# Nanobody substitutions against a bacterial cysteine methyltransferase

The starting design was a 115-residue nanobody that sat against a mostly helical patch of its target, a bacterial cysteine methyltransferase. All structures were modelled, and each gain, loss or tie in binding was computed rather than measured.

Target sequence: MSFFKEVYRVVKKIPKGKVLSYGQVAAMLGNPRAARQVGWALNGLQKSEKGMTETPWWRVVNKVGYLSIRGDDPTVKFLQRELLEKEGIKVSEEMVVDMDVYGWRQ

Starting nanobody: QVQLQESGGGLVQAGGSLRLSCAVSGIPVSSLMIYWYRQAPGKQRELVAIIIGDDIQVYADSAKGRFTISRDNTKNTVYLQMDNLKPEDTAVYYCNARHGDNEYWGQGTQVTVSS

Predicted starting complex, target first:
């Protein structure tokens, strides 16, 4: 099983209305230092309609709750915010999610 | 080979409506992620709307409540219905498609809204 496929499995477990950080996903895979590689796997989903819709990549944020997927690309940030808000997750004007409220506690 | 062609732009009075089309050839439109952008003279290009699959339609704040993005898989075409147009909507409108590592742009269609 590739590391990317393992990332997608973990991300699919995040419930609607909850988020994890990249580091938390990496830790769940037994590789807590692989947060950057988790980001690379989620960026790979953005290459197809299926990848974008079947795996809830929008539920992964950085450790302080900032929407950082694909760096600061405004289009991807906007899409992530809209998808999170459709799930009832509040996103601040600074593009930050309150991890104490919305963080998934496994 | 994938090609995108916008049409439906033109001159319209404020309060009027236009429907823009983005005709796609070379690939099923259902496999694409489609973005509408616009650019007014001297301004940065801005996002207007996104359609991905059957379930994702999202709009920039400037478009919410007035614009509707949709697609027709049998005509392989994406539409942007623009209602209650305002002079600030004057711009060239571009469709953008993404598939894999590839990004495709149309040539743009001019929308001019007179007061």
């Amino acid at each position: 099983m590739s590391f990317f496929k393992e990332v997608y499995r973990v991300v699919k477990k995040i419930p609607k209305g909850k988020v994890l950080s990249y580091g938390q996903v990496a830790a769940m895979l037994g590789n807590p230092r692989a947060a950057r590689q988790v980001g690379w796997a989620l960026n790979g989903l953005q290459k197809s309609e299926k990848g974008m819709t079947e795996t809830p990549w929008w539920r992964v944020v950085n450790k302080v709750g900032y929407l950082s997927i694909r760096g600061d690309d405004p289009t991807v940030k906007f899409l992530q915010r809209e998808l999170l808000e459709k799930e009832g997750i509040k996103v601040s004007e600074e593009m930050v999610v309150d991890m104490d409220v919305y963080g998934w506690r496994q | 080979q994938v090609q995108l062609q916008e049409s439906g732009g033109g001159l319209v009075q404020a309060g009027g409506s236009l429907r823009l089309s983005c005709a796609v050839s070379g690939i099923p439109v259902s496999s694409l992620m489609i973005y509408w952008y616009r650019q007014a003279p001297g301004k940065q290009r801005e996002l207007v709307a996104i359609i991905i699959g059957d379930d994702i339609q999202v709009y920039a704040d400037s478009a919410k409540g007035r614009f509707t993005i949709s697609r027709d898989n049998t005509k392989n075409t994406v539409y942007l219905q623009m209602d209650n147009l305002k002079p600030e909507d004057t711009a060239v409108y571009y469709c953008n498609a993404r598939h894999g590592d590839n990004e495709y742009w149309g040539q743009g269609t001019q929308v001019t809204v007179s007061s």

Residues are numbered sequentially along each chain, not by an antibody scheme. The nanobody's CDR2 supplied much of the packing: Ile50 lay against target Phe78 and Leu79, Ile52 against Glu49 and Met52, Ile56 against Thr53 and Leu83, and Val58 against Leu79 and Glu82. In CDR1, Met33 rested on target Lys47, Ser48, Glu49 and Met52, and Tyr35 on Thr75. From the framework, Leu47 met target Phe78 and Lys64 formed a salt bridge with target Glu82. CDR3 held target Lys47 through a backbone hydrogen bond from Gly100 and a salt bridge from Asp101.

Design 1. I50H gave a much poorer predicted binder than the starting design. Ile50 had packed against target Phe78 and Leu79, and with histidine there the nanobody could not be placed reliably. A polar ring probably suited these hydrophobic helix residues less well than an aliphatic side chain.

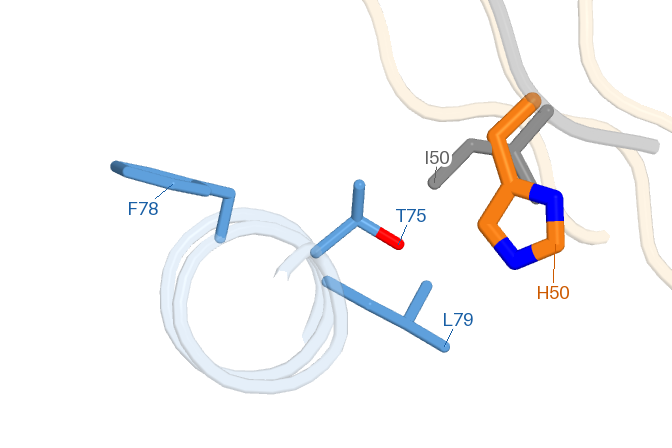
I50H beside target Thr75, Phe78 and Leu79, with the old side chain in gray, the new one in orange and target residues in blue. Throughout, dashed lines are the polar contacts of just the one model drawn; the discussion ignores those that don't recur across predictions.

Design 2. Y59L had a positive predicted effect, and this design became the current lead. Tyr59 in CDR2 had only grazed target Phe78, and leucine grazed both Phe78 and Glu82. Nanobody Asp61 also came near the like charge of target Glu82, normally a cost, so the contacts did not explain the gain.

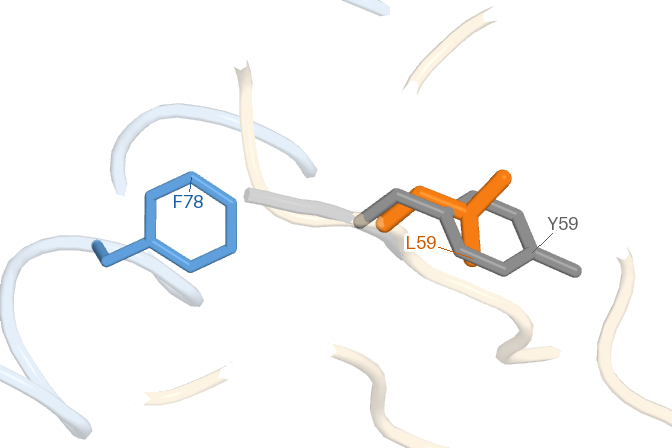
Y59L beside target Phe78.

Design 3. Y35R + I52V was a far poorer predicted binder than the current lead. Arg35 replaced tyrosine's packing on target Thr75 with a hydrogen bond and formed a salt bridge with target Asp73. Val52 kept target Glu49 but exchanged Met52 for Thr53. Nanobody Gly53 gained a backbone hydrogen bond to target Glu49, and nanobody Arg98 paired with target Asp72. The new polar contacts apparently did not repay the lost packing, though neither substitution could be blamed alone.

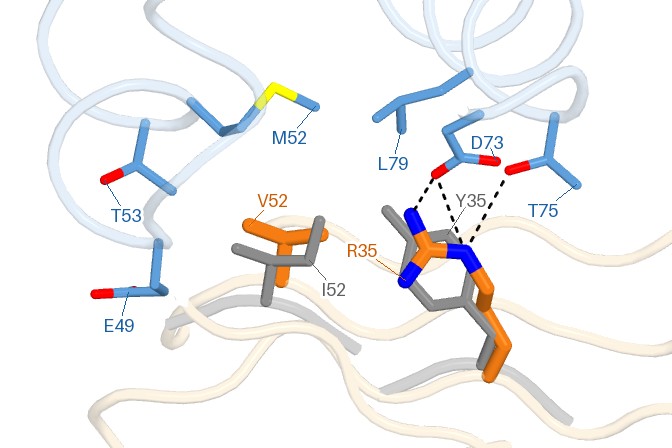
Y35R + I52V among target Glu49, Met52, Thr53, Asp73, Thr75 and Leu79.

Design 4. M33K + H99K produced a better predicted binder, and both substitutions joined Y59L in the current lead. Of methionine's broad packing, Lys33 kept only target Ser48, but it added a hydrogen bond to the backbone of target Gln46 and a salt bridge with Asp73 in a target loop. Position 99 in CDR3 brushed target Lys47 before and after. Nanobody Tyr35 gained packing on target Asp73, while nanobody Asp101 stopped packing against target Lys47 and approached the like-charged Asp72. A flexible cation reaching the acidic loop was a plausible cause, but the substitutions were not separated.

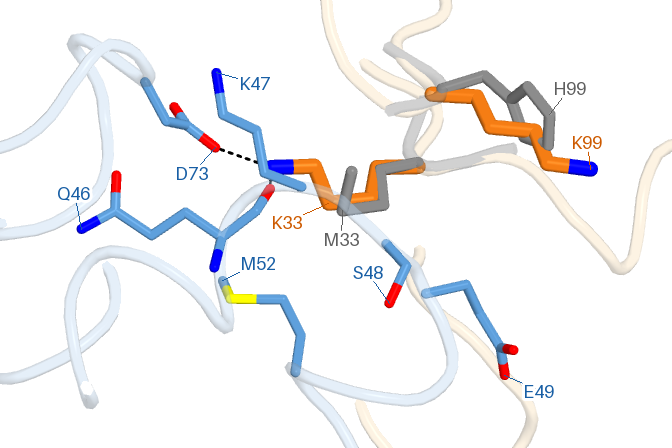
M33K + H99K with target Gln46, Lys47, Ser48, Glu49, Met52 and Asp73.

Design 5. For P28A + L59Y, the predicted effect was strongly negative. Position 28 in CDR1 made no lasting target contact as either proline or alanine. The restored Tyr59 skimmed target Phe78 and Glu82, where leucine in the current lead skimmed only Phe78. Nanobody Asp61 lost a salt bridge that it made with target Arg81 in the current lead, which may have contributed.

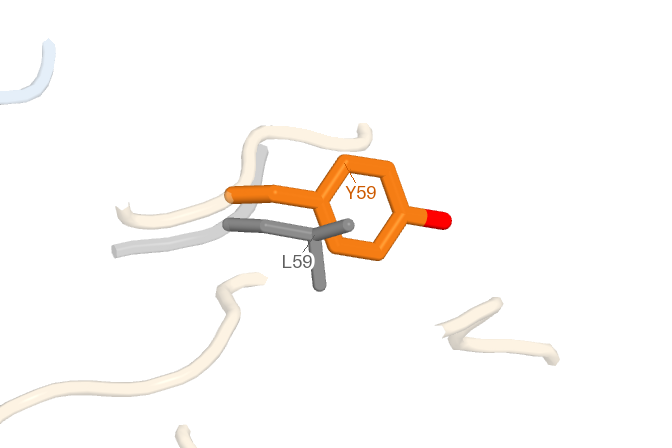
L59Y, with no target residue close enough to be drawn.

Design 6. Q57I made a much poorer predicted binder, with no dependable placement on the target. Gln57 in CDR2 had formed a backbone hydrogen bond to target Lys86 in the starting design, but had no persistent contact in the current lead. The contacts left the loss unexplained, although a β-branched side chain might have disturbed the neighbouring nanobody residues Ile56 and Val58.

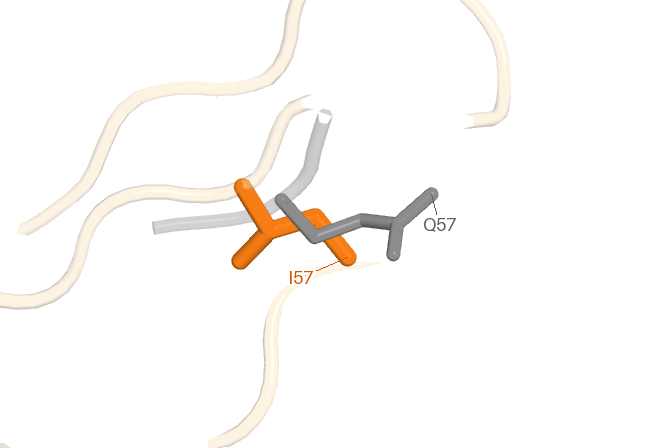
Q57I, with no target residue near enough to show.

Design 7. Y35R + I50L had a large negative predicted effect. In the current lead, Tyr35 hydrogen-bonded to target Asp73 and lay against Asp73 and Thr75, while Ile50 covered target Phe78 and Leu79. The new complex was too uncertain for its contacts to be read. Taken with design 3, this cast suspicion on Arg35, although the different branching of Leu50 could also have spoiled the fit.

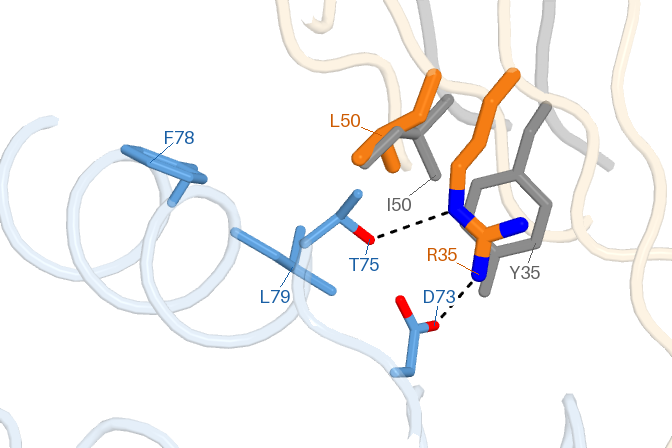
Y35R + I50L near target Asp73, Thr75, Phe78 and Leu79.

Design 8. L59Y alone yielded a far poorer predicted binder. Tyrosine again added only a glancing contact with target Glu82 to the one with Phe78. Elsewhere, nanobody Tyr35 lost its packing on target Thr75, Val58 its packing on target Phe78, and Asp61 its salt bridge with target Arg81. New contacts from nanobody Ile52 to target Thr53 and from the Gly53 backbone to target Glu49 did not compensate. The reversion thus sufficed for a large loss without P28A, perhaps because the ring shifted how the nanobody sat.

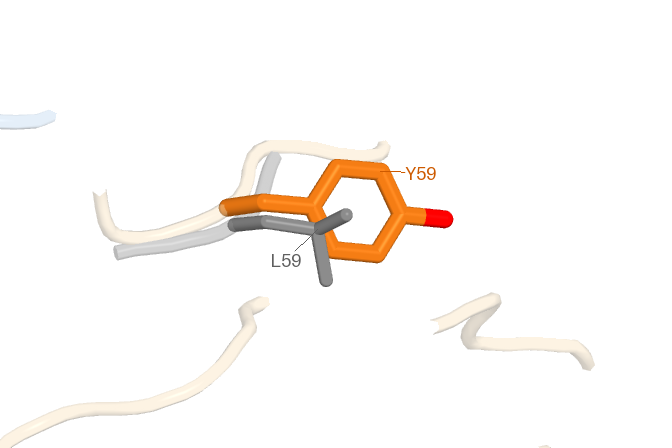
L59Y, with no target residue within drawing range.

Design 9. S31T left predicted binding about the same and was not carried forward. Serine and threonine at this CDR1 position both made only marginal contact with target Glu49, so the extra methyl group seemed to find little to pack against or obstruct.

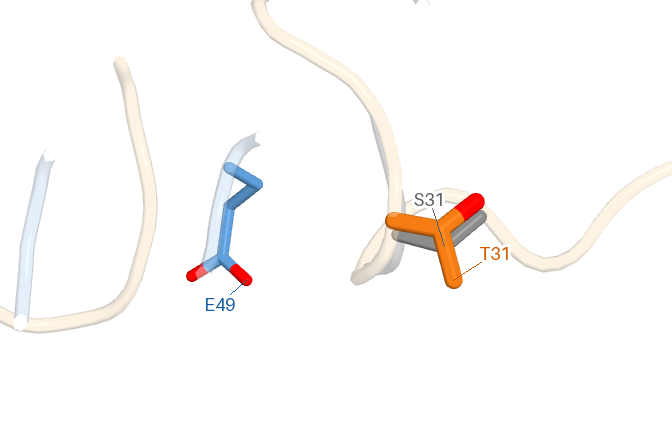
S31T beside target Glu49.

Design 10. L32A + L59Y was a poorer predicted binder than the current lead. Position 32 stayed in faint contact with target Glu49, and Tyr59 again brushed target Phe78 and Glu82. As in design 8, nanobody Ile52 and Gly53 picked up target Thr53 and Glu49, and nanobody Asp61 lost target Arg81. The drop was smaller than with L59Y alone, for no reason evident in the contacts of Ala32.

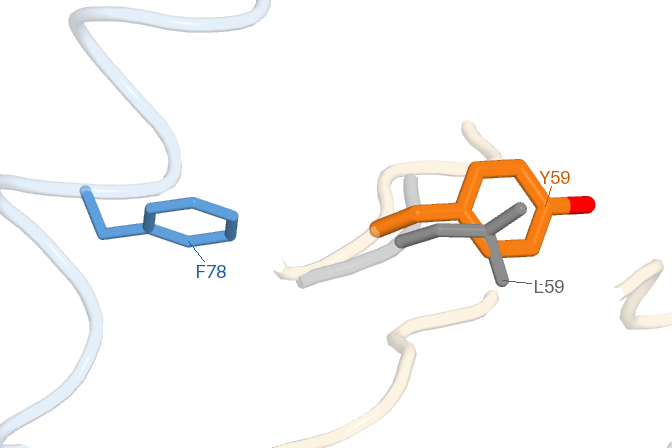
L59Y beside target Phe78.

Design 11. With I34M the predicted effect was positive, and the substitution entered the current lead alongside Y59L, M33K and H99K. Neither isoleucine nor methionine contacted the target steadily, so no direct interaction accounted for the gain. This position usually points into a nanobody's core, and methionine may have adjusted how the flanking Lys33 and Tyr35 were presented.

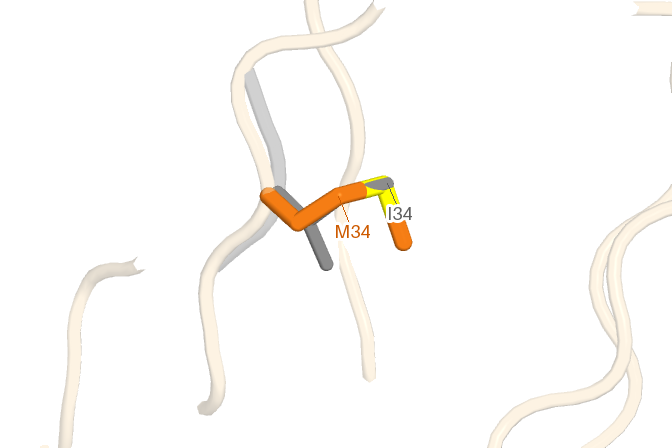
I34M, with no target residue close enough to appear.

Design 12. I52T + I56A resulted in a much poorer predicted binder that had no well-defined position on the target. Ile52 had rested on target Glu49 and Met52, and Ile56 on target Thr53 and Leu83. A polar threonine and a short alanine together removed hydrophobic surface spanning both helical stretches of the site, a likely cause that could not be apportioned between them.

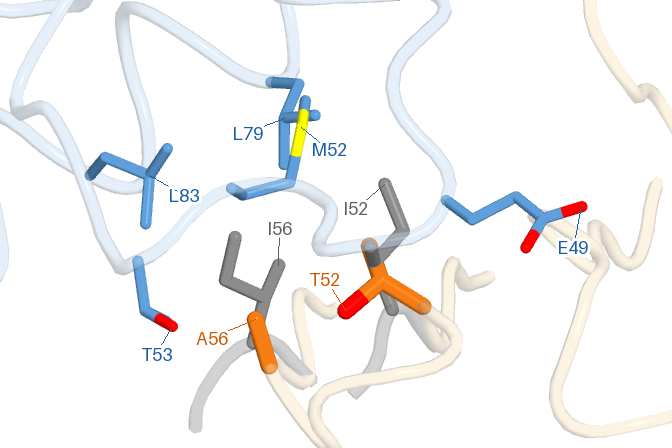
I52T + I56A among target Glu49, Met52, Thr53, Leu79 and Leu83.

Design 13. L59I had an essentially neutral predicted effect, so the current lead kept leucine. Both isomers lightly touched target Phe78 and Glu82. Set beside the tyrosine designs, this suggested that position 59 preferred a medium aliphatic side chain, with little regard for its branching.

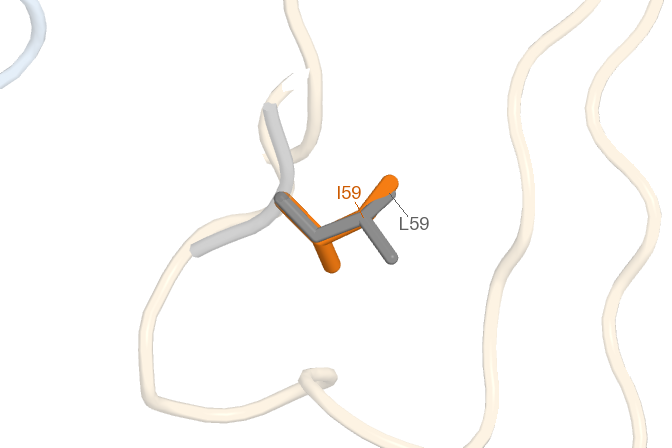
L59I, with no target residue near enough to be drawn.

Design 14. G53N was strongly negative in its predicted effect. Gly53 in CDR2 had sat just within reach of target Glu49 and Thr53, and asparagine left no trustworthy model of the complex. There may have been no room for its side chain, or the loop may have needed glycine's backbone freedom.

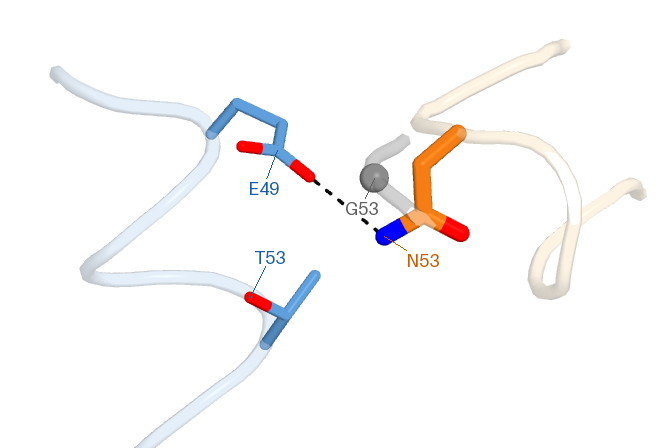
G53N beside target Glu49 and Thr53.

Design 15. K33F gave a far poorer predicted binder, whose placement was unresolved. Lys33 had hydrogen-bonded to the backbone of target Gln46 and paired with target Asp73, and a phenyl ring could do neither. Since uncharged methionine had been accommodated earlier, the ring's rigid bulk probably mattered as well as the lost charge.

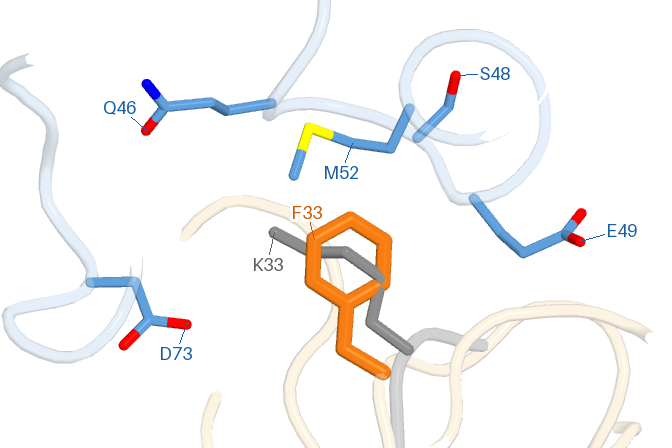
K33F with target Gln46, Ser48, Glu49, Met52 and Asp73.

Design 16. The predicted effect of I52L was negative. Isoleucine had packed against target Glu49 and Met52, whereas leucine kept only Met52. Nanobody Lys33 gained packing on target Glu49, and the Gly53 backbone hydrogen-bonded to it, without making up the difference. With size and hydrophobicity almost unchanged, side-chain shape appeared to matter here.

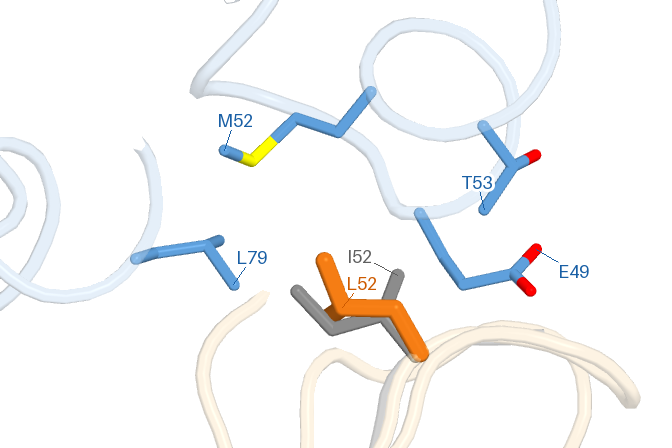
I52L near target Glu49, Met52, Thr53 and Leu79.

Design 17. I50V + K99G made a poorer predicted binder. The shorter Val50 still reached target Leu79 but no longer Phe78. Position 99 stayed at the fringe of target Lys47, and nanobody Gly53 again gained its hydrogen bond to target Glu49. Lost packing on the aromatic ring was the visible cost, although glycine might also have loosened CDR3.

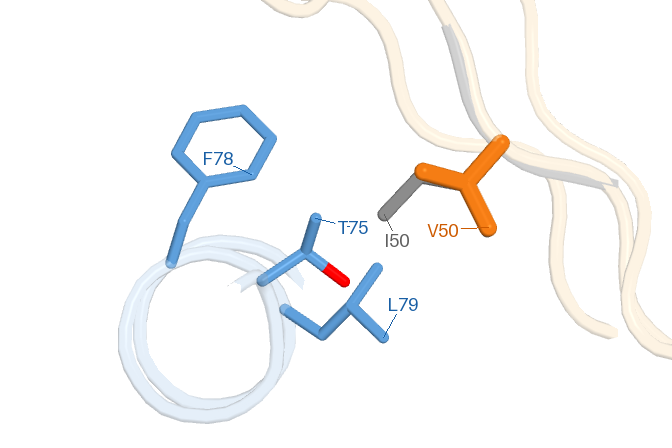
I50V beside target Thr75, Phe78 and Leu79.

Design 18. I52R was a much poorer predicted binder. Where isoleucine had fitted against target Glu49 and Met52, arginine gave no credible bound arrangement. Despite the nearby glutamate, this spot seemed to need compact nonpolar packing, which a long, charged side chain could not supply.

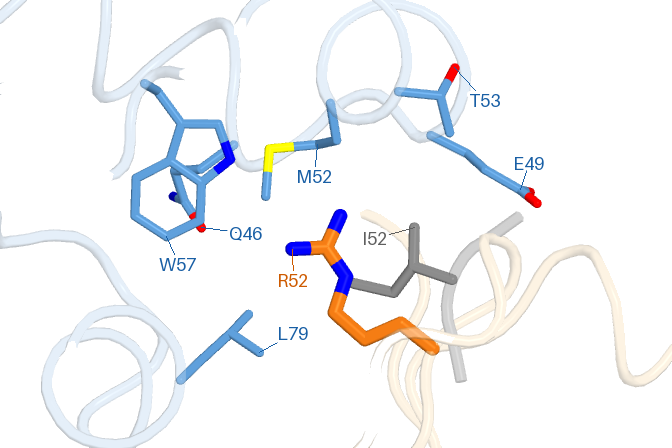
I52R among target Gln46, Glu49, Met52, Thr53, Trp57 and Leu79.

The best design overall was design 11, carrying M33K + I34M + Y59L + H99K. It was a far better predicted binder than the starting design, and its interface was modelled with confidence.

Final nanobody: QVQLQESGGGLVQAGGSLRLSCAVSGIPVSSLKMYWYRQAPGKQRELVAIIIGDDIQVLADSAKGRFTISRDNTKNTVYLQMDNLKPEDTAVYYCNARKGDNEYWGQGTQVTVSS

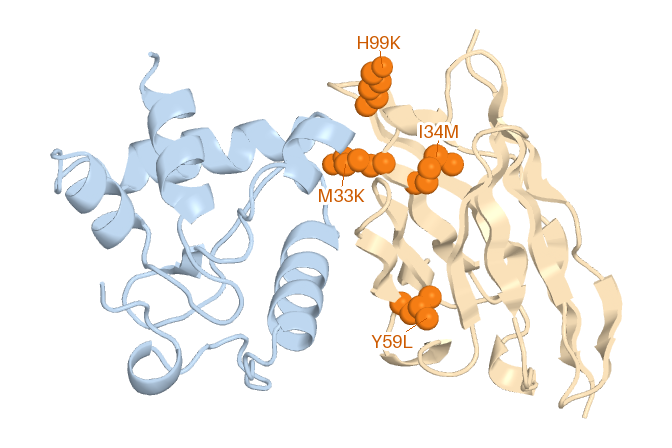
The whole final complex, with the target in pale blue, the nanobody in pale orange and side chains that differ from the start as orange spheres.

Against this target, the predictions favored an aliphatic centre fitted closely to the helices: nanobody Ile50 on target Phe78 and Leu79, Ile52 on Glu49 and Met52, and Ile56 on Thr53 and Leu83, supported by the unvaried Leu47 and Val58. Around it they favored complementary polar groups. Nanobody Lys33, Tyr35 and Arg98 converged on target Asp73, nanobody Asp61 and Lys64 paired with target Arg81 and Glu82, and nanobody Gly100 and Asp101 held target Lys47. Nanobody positions with little side-chain contact mattered too, with methionine preferred at 34, glycine at 53, glutamine at 57, and leucine or isoleucine at 59.

The predictions disfavored phenylalanine at 33, tyrosine at 59, histidine at 50, and arginine or even leucine at 52. Arginine at 35 and smaller residues at 50, 52 or 56 also fared poorly, though only tested in pairs. Extra polar contacts were no substitute for fit: the hydrogen bond from nanobody Gly53 to target Glu49 appeared repeatedly in poorer predicted binders.